# Reading a minibinder's interface with ribosomal protein uL30

The target is archaeal uL30, a protein of the large ribosomal subunit. Its binding site consists mostly of loops, rich in arginine, lysine and exposed backbone groups.

Target sequence: MSQTTKKPELLAVIRIRGKVNVHFKIRETLNMLNVRRSNYMTLVPNTSSYMGMLKKAKDYLTWGEVSQEALEYVLNKRGEIAGRSKVSNKYLKENSSYTTIKALSKALINGETSLNDITGVKKFFRLHPASKGYKSVKRGFAEGGDLGYRGNAINELIVRMA

The binder is an 86-residue miniprotein that lays two helices against this site.

Starting binder sequence: MTEEERQELIRRAREAIELTREQIAEAEEIYRFDVIDPIEFARQPGGFTEEQLEEKLRDARRYFNRNMATYFSYLELMFELLEELQ

Modelled complex:
């Protein structure tokens, strides 16, 4: 494990439960994470502040370190701008310093920008439900369920849901 | 398989059905807003043209239909599993 990697890893966070019998403070946390509904995905840096929010709402979320390949894929298929139009290379050329979704994906992974910094781009992705459903929403991923941290396995899930 | 294993599979299938029913209900609510929001936006100055509105409504329908097909497909699978286990 490299000791030279100091910047926070970029996490993809997917909301997998939509049930609304949760305490309003947890609902507020999910709204702050931009995952107001089931199957929504957001991107957050792995900082102590964001990790605190993920753990607070862990019963509704799964997350892991997003790869450049998965991020590029989901931006192409599910990236949205204002008015629910799709993100495109043309839009990026006209509204940012990035010319392609690939360049934007690399910059996001490297921590050089965030979706907040791109005018008009939505900070969340509206994914489709995973085709095989979930094993258990009562257990963490490491325990054979679907909740919480799943590491690299988040990337397989992103591709299945995009 | 043992009786304990069979009962655990039954429990998991029933939990999956209940979760999927909750997701179906949420998807229906999302679709209602996915129709309302573009209509309201189109009424504003600088909003959607009629062609843009039609595209947004088609996208909302496609998103809803695909999600519902997935959910119903999974419900069918879980009911078949329960029939085999019971």
């Amino acid at each position: 494990m490299s000791q030279t990697t100091k910047k926070p890893e970029l996490l993809a966070v997917i909301r997998i439960r939509g049930k609304v019998n949760v305490h309003f403070k947890i609902r507020e946390t999910l709204n702050m994470l931009n995952v107001r509904r089931s199957n929504y995905m957001t991107l957050v840096p792995n900082t102590s502040s964001y990790m605190g929010m993920l753990k607070k709402a862990k019963d509704y979320l799964t997350w892991g370190e997003v790869s450049q390949e998965a991020l590029e894929y989901v931006l192409n298929k599910r990236g949205e701008i204002a008015g629910r139009s799709k993100v495109s290379n043309k839009y990026l050329k006209e509204n940012s310093s990035y010319t392609t979704i690939k360049a934007l994906s690399k910059a996001l992974i490297n921590g050089e920008t965030s979706l907040n910094d791109i005018t008009g781009v939505k900070k969340f992705f509206r994914l489709h439900p995973a085709s095989k459903g979930y094993k258990s929403v009562k257990r963490g991923f490491a325990e054979g369920g679907d909740l919480g941290y799943r590491g690299n396995a988040i990337n397989e899930l992103i591709v299945r849901m995009a | 398989m043992t009786e304990e294993e069979r009962q655990e599979l039954i429990r998991r299938a029933r939990e999956a059905i209940e979760l999927t029913r909750e997701q179906i209900a949420e998807a229906e609510e999302i679709y209602r807003f996915d129709v309302i929001d573009p209509i309201e936006f189109a009424r504003q100055p600088g909003g959607f043209t009629e062609e843009q509105l039609e595209e947004k409504l088609r996208d909302a329908r496609r998103y809803f239909n695909r999600n519902m097909a997935t959910y119903f497909s999974y419900l069918e699978l879980m009911f078949e599993l329960l029939e085999e286990l019971q």

All structures and binding outcomes here are computed predictions, not measurements. Each mutant carries one swap in the binder and is compared with the reference, the best design so far, which at first is the starting sequence.

## The helices facing the target's loops

If R66L is made, does predicted binding suffer? Yes, severely. In helix 2 of the reference, R66 lies against target H128 and hydrogen-bonds to it and to the backbone of target A162. Leucine's shorter, nonpolar side chain can form neither bond, which may be why the mutant has no reliable placement on the target.

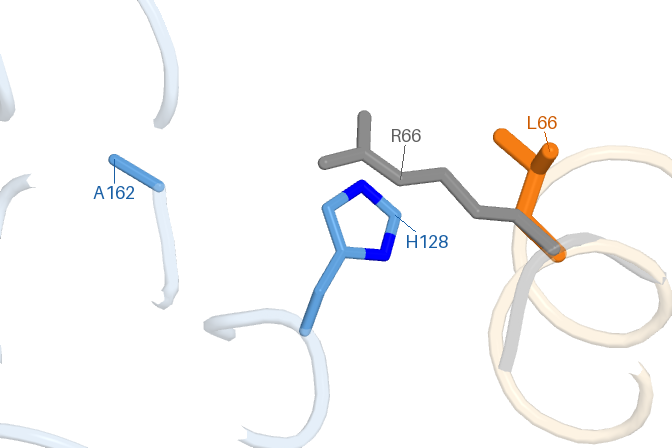
R66L beside target H128 and A162, with the old side chain in gray, the new one in orange and target residues in blue. These views use one predicted model apiece and draw its polar contacts as dashes; the text follows the consensus of the predictions, so the two can differ.

How does E15V fare against the reference? It is predicted to fare far worse. Binder E15, in helix 1, rests against target K138, while the valine mutant finds no convincing docking arrangement. Valine has less reach, lacks the complementary charge and suits helices poorly, and any of these could contribute.

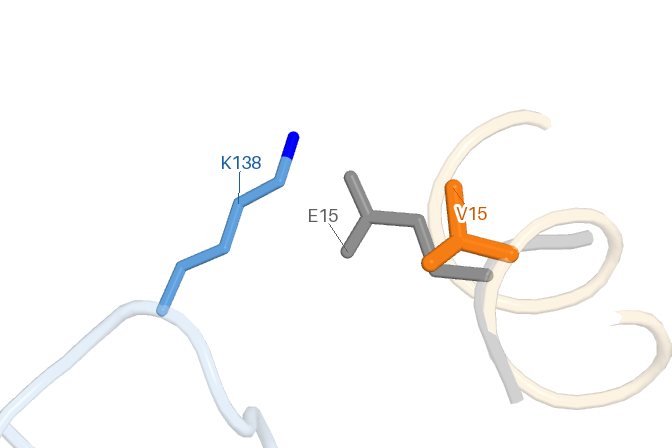
E15V laid onto the reference's pose, with target K138.

Up, down or flat: where does predicted binding go after D34E? Down. Binder D34 forms salt bridges with target R84 and R126. Glutamate keeps them and also leans on R84, so the contacts do not explain the drop. Perhaps the longer side chain gives up more freedom to hold the same partners.

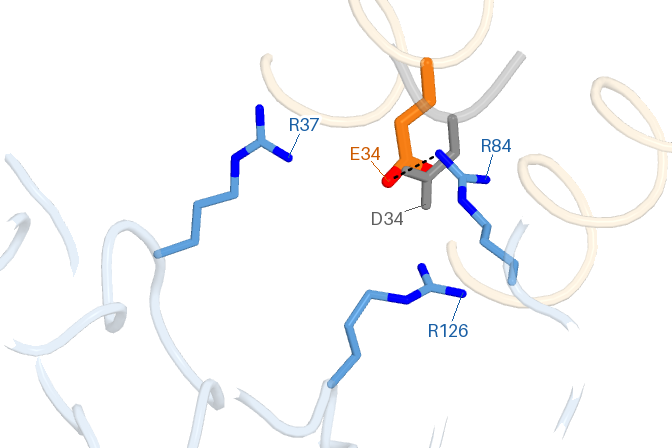
D34E with target R37, R84 and R126.

True or false: R66W boosts predicted affinity? False; it falls steeply. Tryptophan might seem a natural partner for the ring of target H128, but this mutant cannot be placed with confidence. A bulky, rigid ring probably cannot copy the way arginine runs along H128 to reach the target backbone at A162.

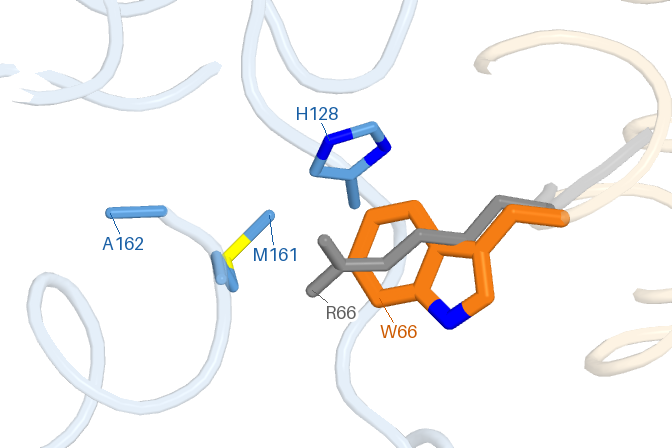
R66W laid onto the reference's pose, with target H128, M161 and A162.

Would Y71N hurt modelled binding? Yes, badly. Binder Y71 hydrogen-bonds to target N39 and presses against target P129, whereas the mutant has no dependable bound arrangement. Asparagine can form hydrogen bonds too, but it likely lacks the reach and broad surface this spot needs. The starting design remains the reference.

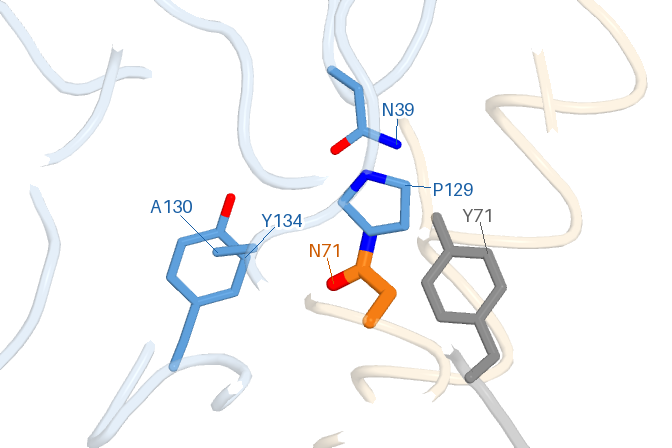
Y71N laid onto the reference's pose, with target N39, P129, A130 and Y134.

## The far end of helix 1

How does P38I compare with the reference? It is predicted to fare far better, and becomes the new reference. Binder P38 has no lasting contact with the target, while isoleucine settles against target R84. Arginine's hydrocarbon stem can pair well with a nonpolar side chain. Removing proline may also relax the helix, and this swap cannot separate the two effects.

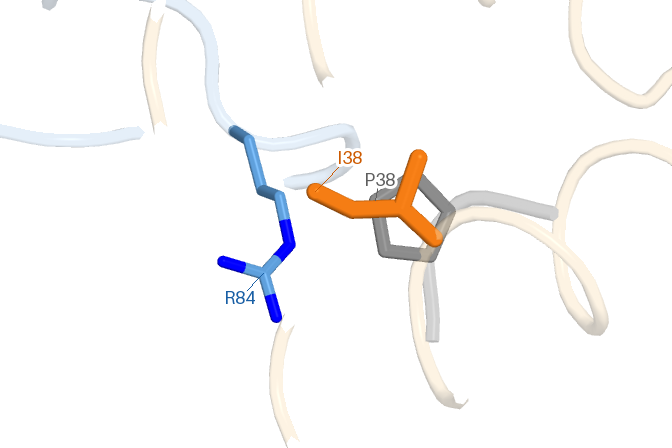
P38I with target R84.

Does predicted binding rise, fall or stay flat after I38W? It falls, so I38 stays. Tryptophan still touches target R84, but binder D34 loses its salt bridge to target R126, binder D37 loses its bridge to R84, and binder F48 leaves target G83. The large ring appears to push its neighbours out of position.

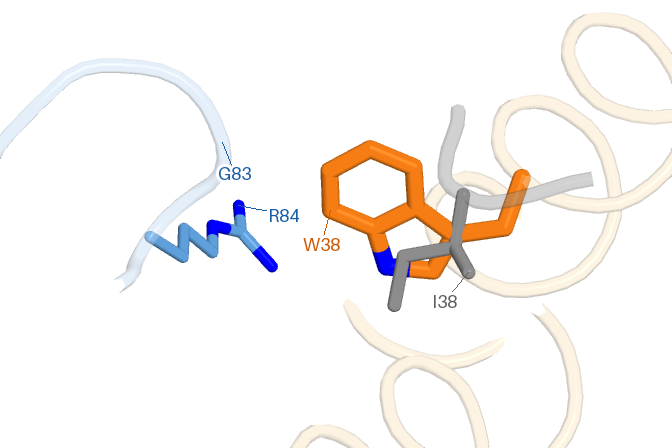
I38W with target G83 and R84.

## Helix 2 along the target's P129 loop

Is it true that Y74R raises predicted affinity? No, it stays about level, and the swap is not kept. Binder Y74 lies across target K132 and G133 and hydrogen-bonds to the backbone of target Y134. Arginine instead bonds to the backbone of target A130, which looks like an even trade.

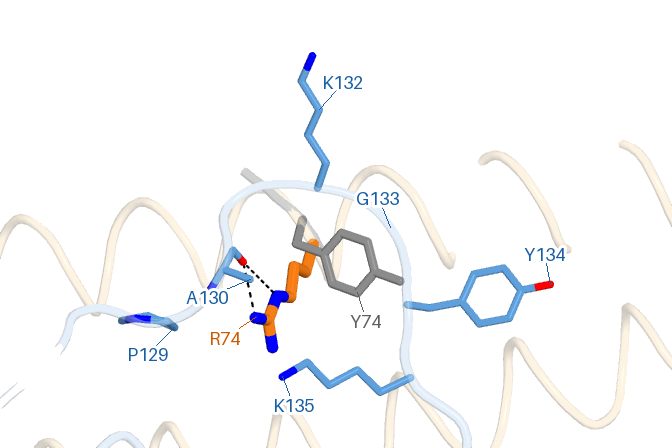
Y74R with target P129, A130, K132, G133, Y134 and K135.

If T70Y is made, is binding expected to suffer? Yes, it is. Both threonine and tyrosine sit against target P129, so the contacts offer no clear cause. One possibility is that the space between helix and loop suits a small side chain better.

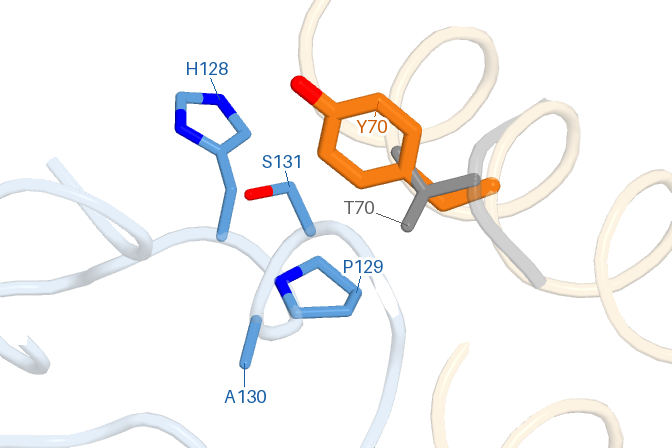
T70Y with target H128, P129, A130 and S131.

How does Y74A fare? About as well as the reference in the prediction, and Y74 is retained. Alanine gives up tyrosine's contacts with target K132, G133 and Y134 and makes no stable ones of its own. Taken with Y74R, this suggests that position 74 contributes little here, however well connected it looks.

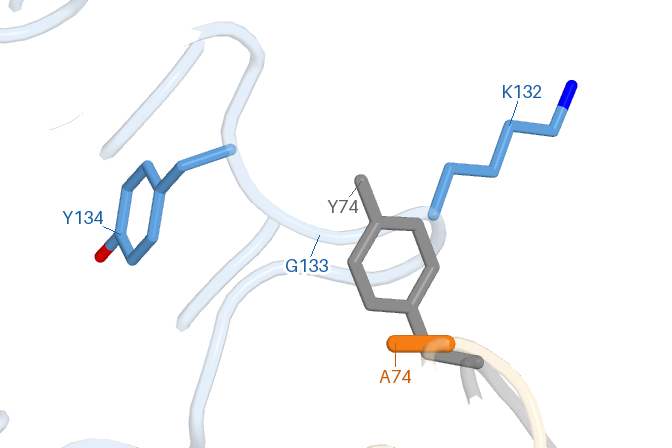
Y74A with target K132, G133 and Y134.

## Near the binder's termini

Up, down or flat: computed binding after E8K? Essentially flat, so E8 stays. Reversing the charge removes the salt bridge to target R139, and binder Q23 loses its hydrogen bond to the backbone of target I16. Meanwhile, binder E15 gains a salt bridge to target K138. That gain may compensate, or the lost contacts may matter little.

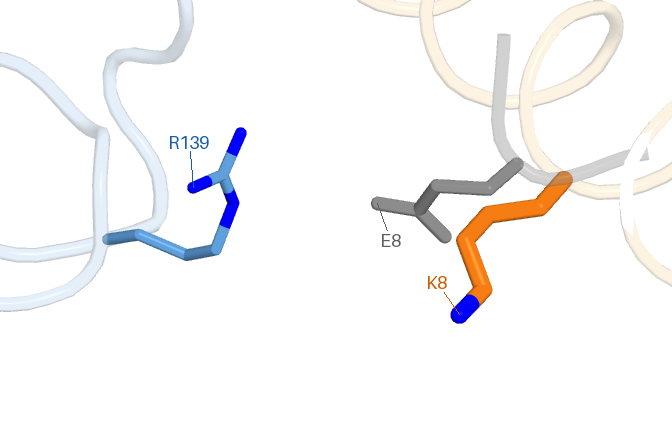
E8K with target R139.

True or false: M78Y boosts predicted affinity? True, it goes up, and Y78 joins I38 in the reference. Methionine has no consistent target contact, whereas tyrosine hydrogen-bonds to the backbone of target Y134. Binder Q23 also gains a bond to Y134. Binder Y74 shifts, trading its contact with target K132 and its bond to the Y134 backbone for contact with target P129 and a bond to the backbone of target A130. The benefit plausibly comes from both the new hydroxyl and this rearrangement.

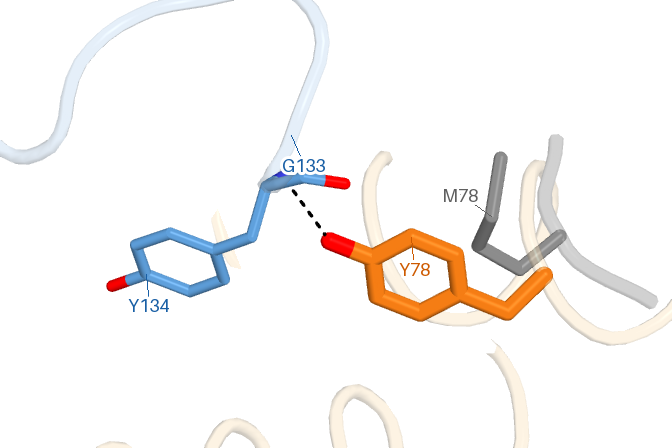
M78Y with target G133 and Y134.

## Around target R37 and H128

Would F33L weaken predicted binding? No, it holds roughly steady, and the reference is unchanged. Phenylalanine only grazes target R37, and leucine does the same, so the aromatic ring seems to add little.

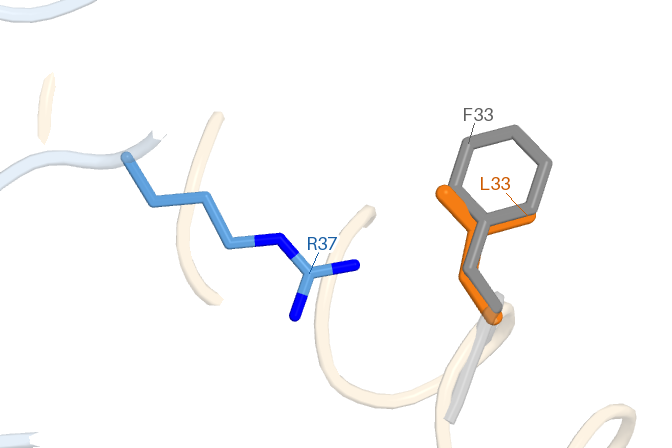
F33L with target R37.

How does R66E measure up to the reference? It is predicted to fare worse. Glutamate hydrogen-bonds to target H128, but loses arginine's packing there and its bond to the backbone of target A162. Farther away, binder L19, Q23 and Y74 lose contacts with target Y134. Since leucine and tryptophan also fall short, the position seems to favor arginine's combination of length, positive charge and hydrogen-bond donors.

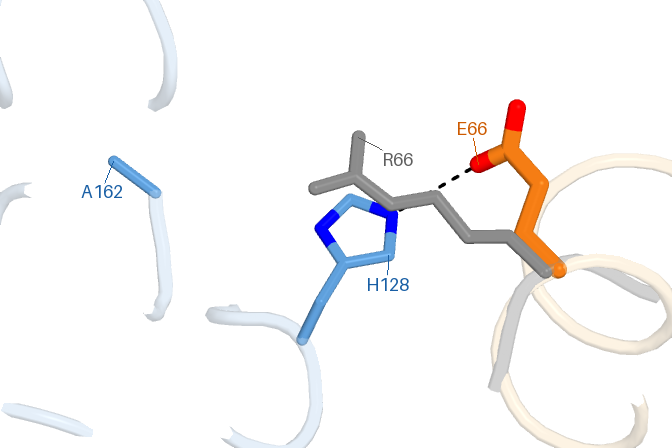
R66E with target H128 and A162.

Does I30V move modelled binding up or down, or leave it flat? It stays about flat, and I30 is kept. Both side chains rest against target R37, so isoleucine's extra carbon appears dispensable.

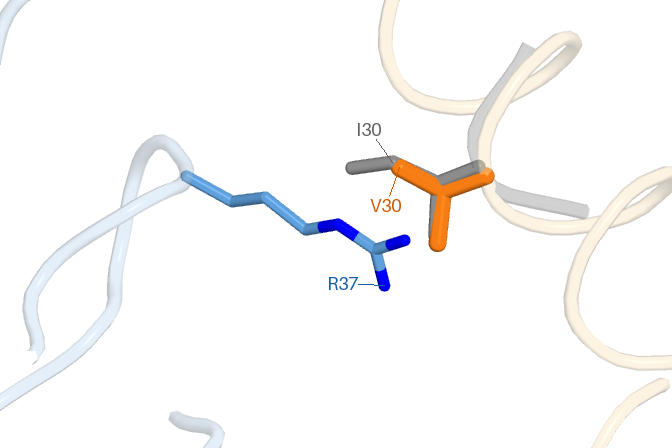
I30V with target R37.

## The interface as a whole

The best design in the series is P38I/M78Y. It is predicted to bind far better than the start, with a confidently modelled interface.

Final binder sequence: MTEEERQELIRRAREAIELTREQIAEAEEIYRFDVIDIIEFARQPGGFTEEQLEEKLRDARRYFNRNMATYFSYLELYFELLEELQ

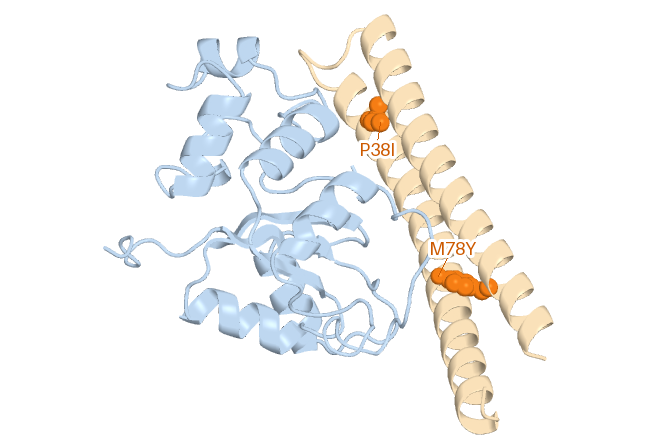
The final complex, with the target in pale blue, the binder in pale orange and the P38I/M78Y side chains as orange spheres.

On binder helix 1, the predictions favor acidic residues facing the basic site, particularly glutamate at 15 beside target K138 and the short aspartate at 34 among target R37, R84 and R126. Position 38 does best with a medium-sized nonpolar side chain, isoleucine, against target R84.

On helix 2, they favor side chains that can reach the target's loops and hydrogen-bond there: arginine at 66 for target H128 and A162, tyrosine at 71 for target N39 and P129, and tyrosine at 78 for the backbone of target Y134. Binder positions 8, 30, 33 and 74 tolerate the swaps tried, although 74 is varied only before Y78 is present.

The predictions argue against shortening binder E15 or Y71, lengthening D34, replacing R66 with a hydrophobic or acidic residue, leaving proline at 38, and putting a large aromatic ring at 38 or 70.